# Designing a nanobody against a MerR family regulator

The target is a MerR family DNA-binding transcriptional regulator from Bacteroidota, possibly a single domain of it.

Target sequence: MKYLINQLSKATEIPIGTIRFYEKSGLIAGEKDEKIKSNNYTYYSEEVIEKLDFIKEAKSVGFTLAEIKDCMDAWFEDRLNTEDKIKLMDDKIAQINAKIEEMQQLKEKLAYAKEVIRNGEC

Starting nanobody: EVQLVESGGGLVQPGGSLRLSCAASGFTFSEKSMSWVRQAPGKGLEWIGRIYVVGSTDYNPSLKSLVTISRDNSKNTLYLQMNSLRAEDTATYYCARYQLFLYAFDYWGQGTTVTVSS

Predicted complex (target, then binder):
Amino acid sequence: MKYLINQLSKATEIPIGTIRFYEKSGLIAGEKDEKIKSNNYTYYSEEVIEKLDFIKEAKSVGFTLAEIKDCMDAWFEDRLNTEDKIKLMDDKIAQINAKIEEMQQLKEKLAYAKEVIRNGEC
Amino acid sequence: EVQLVESGGGLVQPGGSLRLSCAASGFTFSEKSMSWVRQAPGKGLEWIGRIYVVGSTDYNPSLKSLVTISRDNSKNTLYLQMNSLRAEDTATYYCARYQLFLYAFDYWGQGTTVTVSS
């Protein structure tokens, strides 16, 4: 089955412009239909829907497009073993834990400032 | 609003067969991977299998000979065919929308109960 970009956008709820950016960035690929020279439409396989959903999921937990590009082909081609996939998750968890610690420190700074203000800045 | 509604559960004798259905609405069903999961009384969740957008399926190896997952995209319906049912297959059966990268289920049905008893 072949799809047009608007069908991909509807299926994944990803804006068309974002899908084109992913294609330009090498995350997904489509093909021109060489039999129809009167249009410039790019056609995409149904496998591309799964790749787009993969990208959306990974971004939702803080993976960058660069990180996704580095692993996605190996993931879909079964070239990542269980330990490789676990390492991807562990590295991201560590990054998130570091951000949580940073955010906790910022919260503490605001709480301190609030108490100074409450006490009249004496 | 995403909704998943399972049906077709009930009482069945050992050795029997049963087909469960899951009606989907609120999303483009044909373009999402789907899964079946079950929970026996007092037990944890057990993954049964999944069906991808491209139509391929993966199954829990311990259940592979007993189950078949299929979909009818024209009816927005997911199916689970179960054969040679045993008392240990007594469970609540859920359909769920499956996430490929996170290995998670972002939407669940309420489940349908299957009881295998003589």

Residues are numbered sequentially along each chain, not by an antibody scheme. All structures and binding effects here are computed, and only experiments could confirm them.

The site is mostly helical. It combines acidic target residues, including E46, E50, D53 and E57, with hydrophobic ones, including F54, F63, W75 and M89. Each trial alters the working design, the best so far, and is compared with it.

## The binding loops

Trial 1. The starting nanobody has no reliably modelled position on the target, so its contacts are unknown. How do V54->I in its CDR2 loop and Y103->I in CDR3 look for binding?

Prediction: Poor; binding deteriorates. The variant cannot be placed reliably either, so no contact explains the loss.

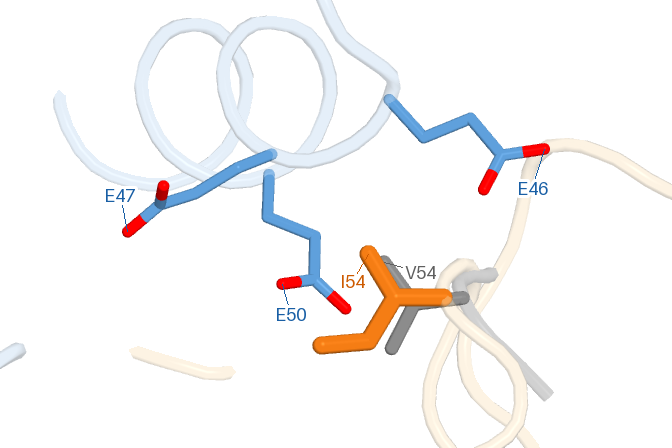
Binder V54->I near target E46, E47 and E50, with the old side chain gray, the new one orange and target residues blue. Throughout, dashed lines are the polar contacts of just the one model drawn; some don't hold up in repeat predictions, and the text doesn't count them.

Trial 2. In CDR3, Q99->K adds a positive charge and L100->F an aromatic ring. Which way does affinity shift?

Prediction: Downward; affinity likely drops. The pose stays uncertain, even though these side chains might seem suited to an acidic, aromatic site.

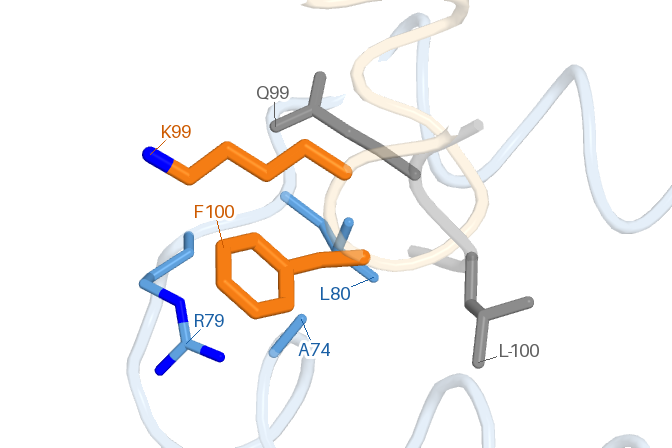
Binder Q99->K and L100->F near target A74, R79 and L80, with the old binder overlaid on the new pose.

Trial 3. S56->T adds a methyl group in CDR2, and L100->N makes a CDR3 side chain polar. Is the binder stickier?

Prediction: No, less sticky. Losing a hydrophobic side chain could matter, but there is no dependable structure to support that.

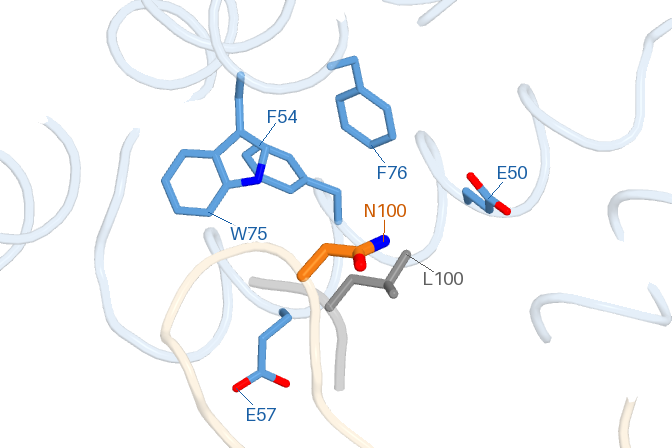
Binder L100->N near target E50, F54, E57, W75 and F76.

Trial 4. K32->R keeps a positive charge in CDR1, while V54->K adds one in CDR2. How does this pair look?

Prediction: Poor; modelled binding weakens. Despite the extra charge, the placement remains unresolved.

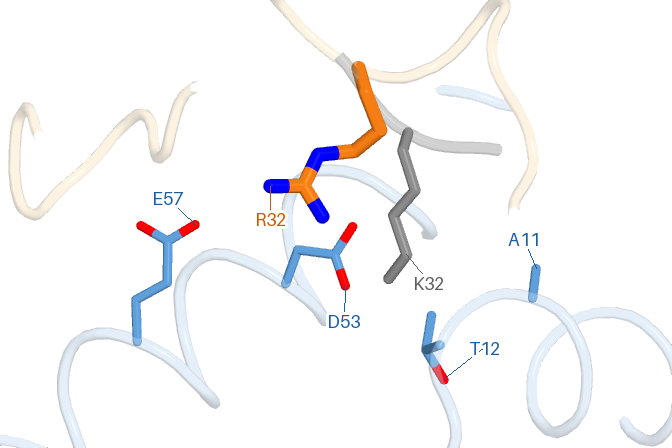
Binder K32->R near target A11, T12, D53 and E57.

Trial 5. Y52->K trades a CDR2 ring for a charge, and F101->W enlarges a CDR3 ring. Where does affinity go?

Prediction: Downward; it likely falls. Without a trustworthy pose, the cause is open.

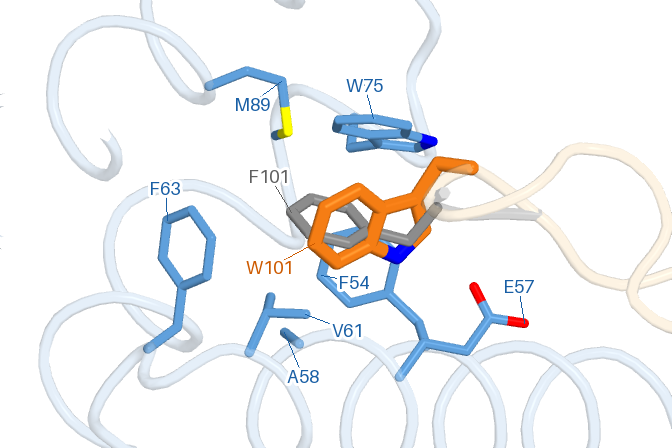
Binder F101->W among target F54, E57, F63, W75 and M89.

Trial 6. V54->I now comes with Y103->G, which removes a CDR3 side chain. Does that make the binder stickier?

Prediction: No, less sticky, and still without a settled position. Glycine may loosen the loop, but its effect cannot be separated from that of the isoleucine.

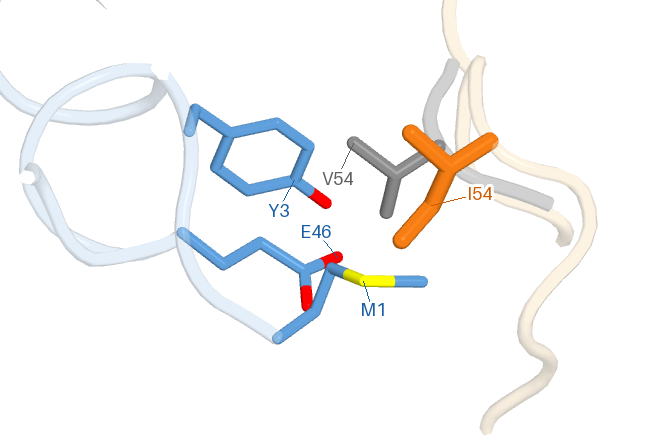
Binder V54->I near target M1, Y3 and E46, with the old binder overlaid on the new pose.

Trial 7. F101->D and Y103->I remove two CDR3 rings and add a negative charge. How does binding fare?

Prediction: Poorly; it declines. Aspartate could be unwelcome at an acidic site, though the pose is too doubtful to say.

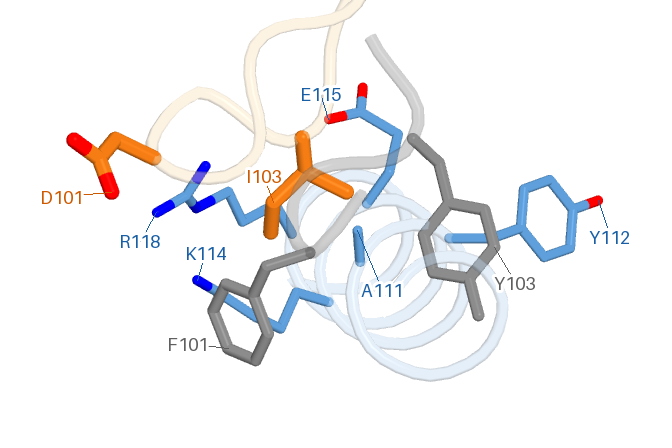
Binder F101->D and Y103->I near target Y112, K114, E115 and R118, with the old binder overlaid on the new pose.

Trial 8. Q99->L makes one CDR3 position hydrophobic, and A104->S gives another a hydroxyl. In which direction does affinity move?

Prediction: Upward; affinity likely rises greatly, and the complex is now modelled with confidence. Binder L99 rests against target E57, while binder S104 makes no lasting contact. Leucine may suit the nonpolar stem of the glutamate, or the pair may shape the loop. Both replacements enter the working design.

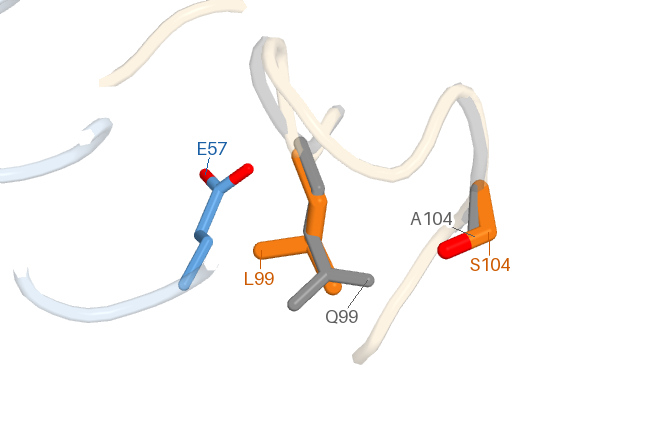
Binder Q99->L and A104->S, shown with target E57.

## Around target E50 and E57

Trial 9. Binder S30, in CDR1, has no steady partner. Binder V54 lies against target E46 and E50, and binder L100 against target E50 and F54. Their backbones hydrogen-bond to target E50 and E57, respectively. Do S30->N, V54->T and L100->Q make the binder stickier?

Prediction: No, less sticky. Neither N30 nor T54 holds a contact with the target, and Q100 keeps only the backbone bond. Lost packing in two loops is a plausible cause.

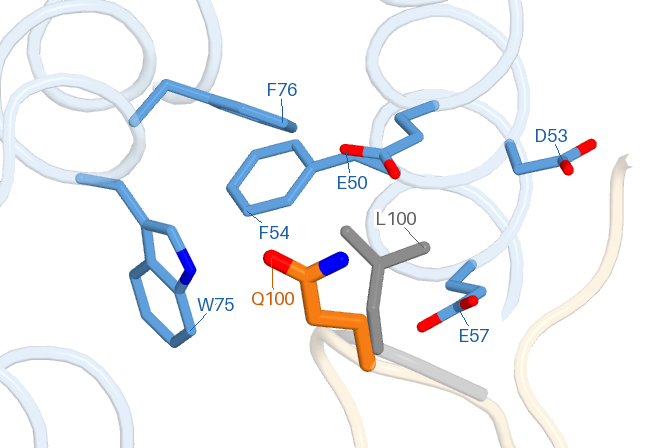
Binder L100->Q near target E50, F54, E57, W75 and F76.

Trial 10. Binder L99 touches target E57. Binder F101 nestles among target F54, E57, A58, F63, W75 and M89, with its backbone bonded to E57. How do L99->I and F101->Y look for binding?

Prediction: Very poor; binding deteriorates sharply, and the pose becomes unreliable. The largely hydrophobic pocket may not accommodate the tyrosine hydroxyl, or isoleucine, which branches next to the backbone, may disturb the loop.

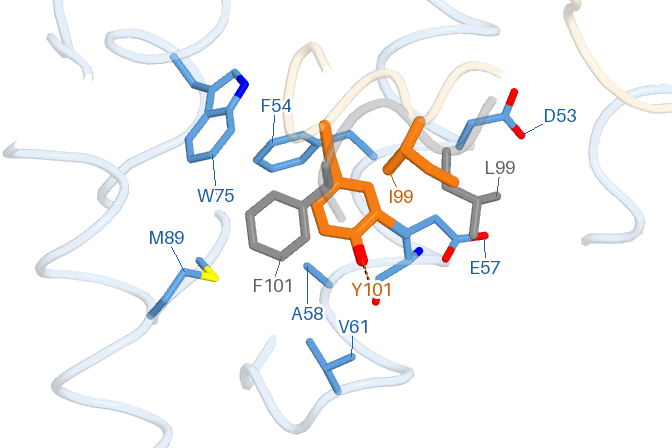
Binder L99->I and F101->Y near target F54, E57, A58, W75 and M89.

Trial 11. Binder V54 still meets target E46 and E50, and binder L100 meets target E50, F54 and E57. Which way do V54->T and L100->Q shift affinity when S30 is left alone?

Prediction: Downward; affinity likely drops. T54 only grazes target E46 and E50, and both it and binder V53 lose their backbone bonds to E50. Q100 keeps its bond to target E57 but packs against target F76 instead. The decline therefore does not require S30->N, and may reflect a looser hold on target E50.

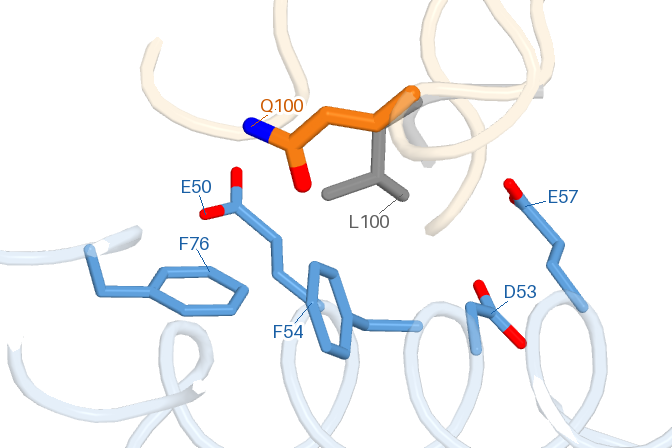
Binder L100->Q near target E50, D53, F54, E57 and F76.

## CDR1 and the neighbouring loops

Trial 12. Binder F29, in CDR1, has no stable target contact, while binder V54 leans on target E46 and E50 and bonds to E50 through its backbone. Do F29->V and V54->T make the binder stickier?

Prediction: Yes, much stickier. The contacts do not explain it: V29 gains no partner, T54 merely brushes target E46, E47 and E50, and binder E31 stops packing against target I49. Since V54->T also appears in losing combinations, an indirect effect of V29 on loop shape is possible but unproven. The working design takes both replacements.

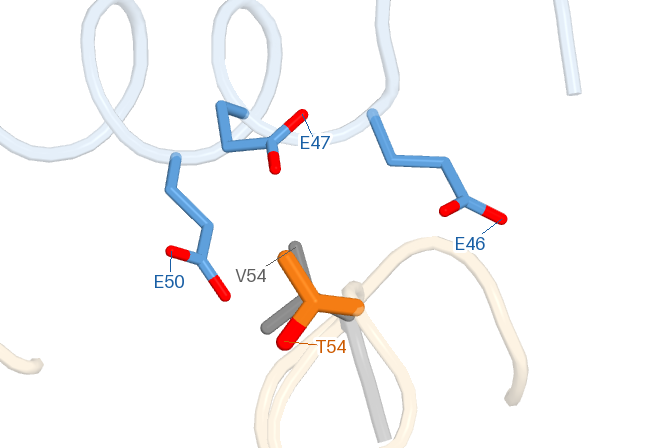
Binder V54->T beside target E46, E47 and E50.

Trial 13. Binder M34, in CDR1, makes no persistent target contact. Binder L100 sits against target E50 and F54, with a backbone bond to E57. How do M34->L and L100->Q look?

Prediction: Unremarkable, with binding about unchanged. L34 finds no partner and Q100 retains just the backbone bond, which suggests that the leucine's packing is dispensable here. The working design stays as it is.

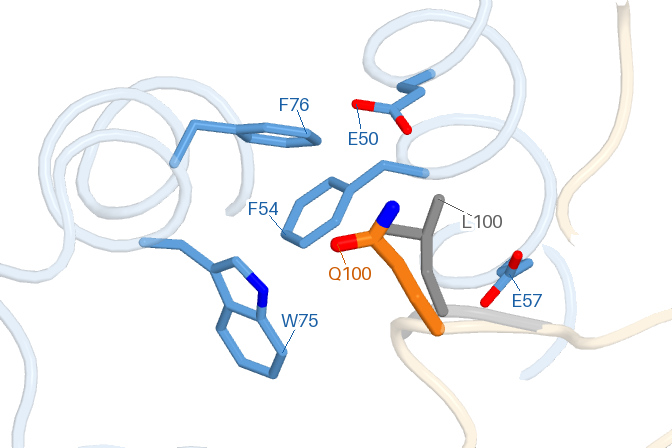
Binder L100->Q with target E50, F54, E57, W75 and F76.

## The target's aromatic patch

Trial 14. Binder S33, in CDR1, lightly touches target E50, and binder L100 contacts target E50, F54 and E57. Binder Y103 lies against target W75 and hydrogen-bonds to target K85. Where do S33->I, L100->Q and Y103->Q send affinity?

Prediction: Upward; affinity likely rises. Q100 keeps the backbone bond to target E57, packs against target F54 and F76, and hydrogen-bonds to target W75. I33 only skims target E50, as Q103 does target W75. In CDR2, Y52 gains packing and T54 a backbone bond, both with target E50.

Glutamine can lay its carbon stem against rings while its amide forms a hydrogen bond, and these gains may outweigh the lost tyrosine contacts. Yet L100->Q brings no improvement in its earlier combinations, so the credit belongs to the set, and all three are carried forward.

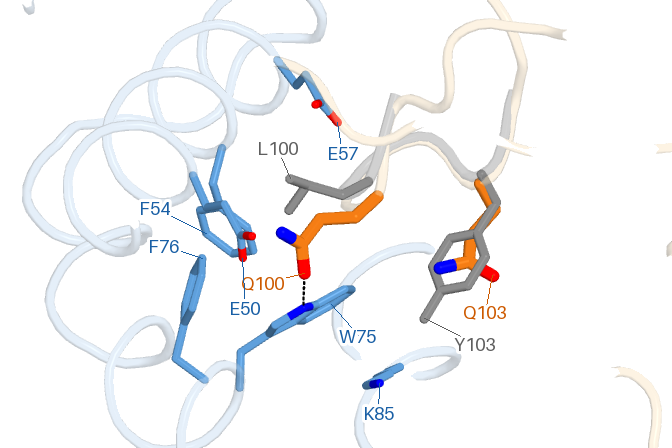
Binder L100->Q and Y103->Q near target F54, E57, W75, F76 and K85.

Trial 15. Binder Y52 now rests on target E50, and binder T54 on target E46 and E47, with its backbone bonded to E50. Binder F101 occupies the pocket lined by target F54, F63, W75 and M89. Do Y52->H, T54->A and F101->Y make the binder stickier?

Prediction: No, far less sticky, and no dependable pose remains. This second large loss with F101->Y casts suspicion on burying a hydroxyl, although the smaller CDR2 side chains may also cost packing.

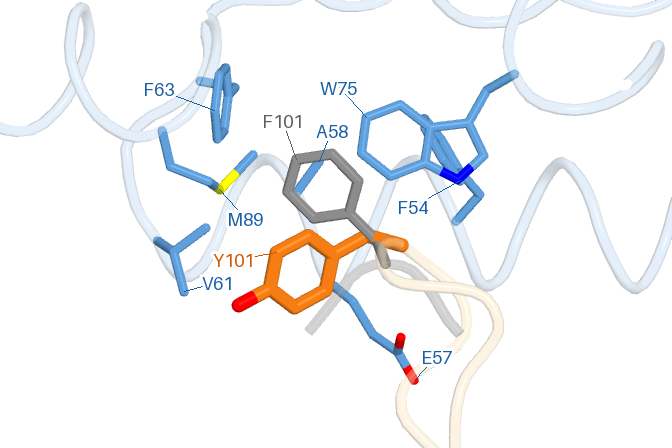
Binder F101->Y among target F54, A58, F63, W75 and M89.

Trial 16. Binder Q100 engages target F54, E57, W75 and F76, next to binder F101 in its pocket. How do Q100->F and F101->V, which move the ring one position earlier, look for binding?

Prediction: Very poor; binding falls steeply, and the placement is again uncertain. Valine is probably too small for the pocket, and phenylalanine at 100 offers no side-chain hydrogen bond.

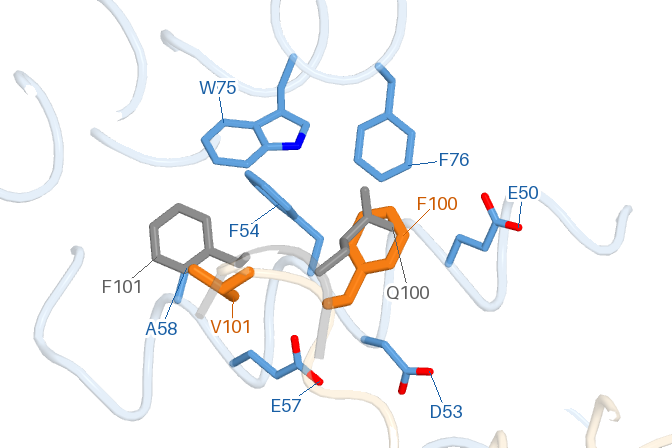
Binder Q100->F and F101->V near target F54, E57, A58, W75 and F76.

## The whole interface

The best design comes from trial 14. It carries F29->V, S33->I, V54->T, Q99->L, L100->Q, Y103->Q and A104->S, has a confidently modelled interface, and is predicted to bind far better than the starting nanobody.

Final sequence: EVQLVESGGGLVQPGGSLRLSCAASGFTVSEKIMSWVRQAPGKGLEWIGRIYVTGSTDYNPSLKSLVTISRDNSKNTLYLQMNSLRAEDTATYYCARYLQFLQSFDYWGQGTTVTVSS

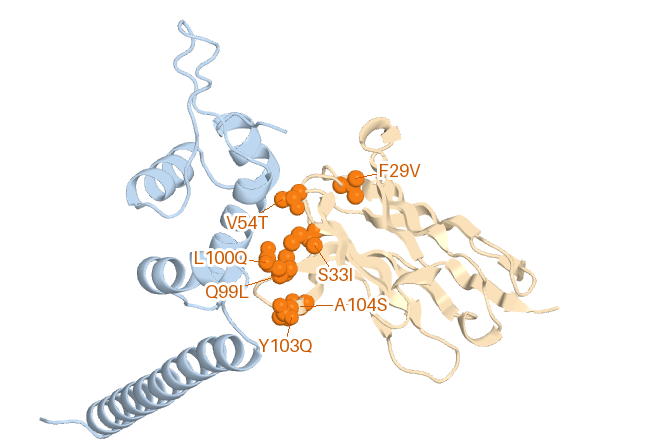
The final complex, with the target pale blue, the binder pale orange and side chains that differ from the start as orange spheres.

The predictions favor a CDR3 that fills the hydrophobic pocket while the backbone of binder residues 100 to 102 hydrogen-bonds to target E57. That means phenylalanine at 101, with leucines at 99 and 102 against target E57 and the latter also reaching target V61. At binder position 100, leucine serves, and glutamine is favored in the company of I33 and Q103.

At the acidic edge, the favored CDR2 is uncharged: Y52, V53 and T54 pack around target E46, E47, I49 and E50, with backbone bonds to E50. In CDR1, E31 and K32 contact target A11, and K32 forms a salt bridge with target D53. Binder V29 and S104 lack steady contacts but are worth keeping, since each accompanies a large predicted gain.

Above all, the predictions discourage replacing binder F101. Every variant with a larger, smaller, hydroxylated or charged residue there fares worse, though always alongside other replacements. They also give no support to adding lysine at binder positions 52, 54 or 99 simply because the target site is acidic.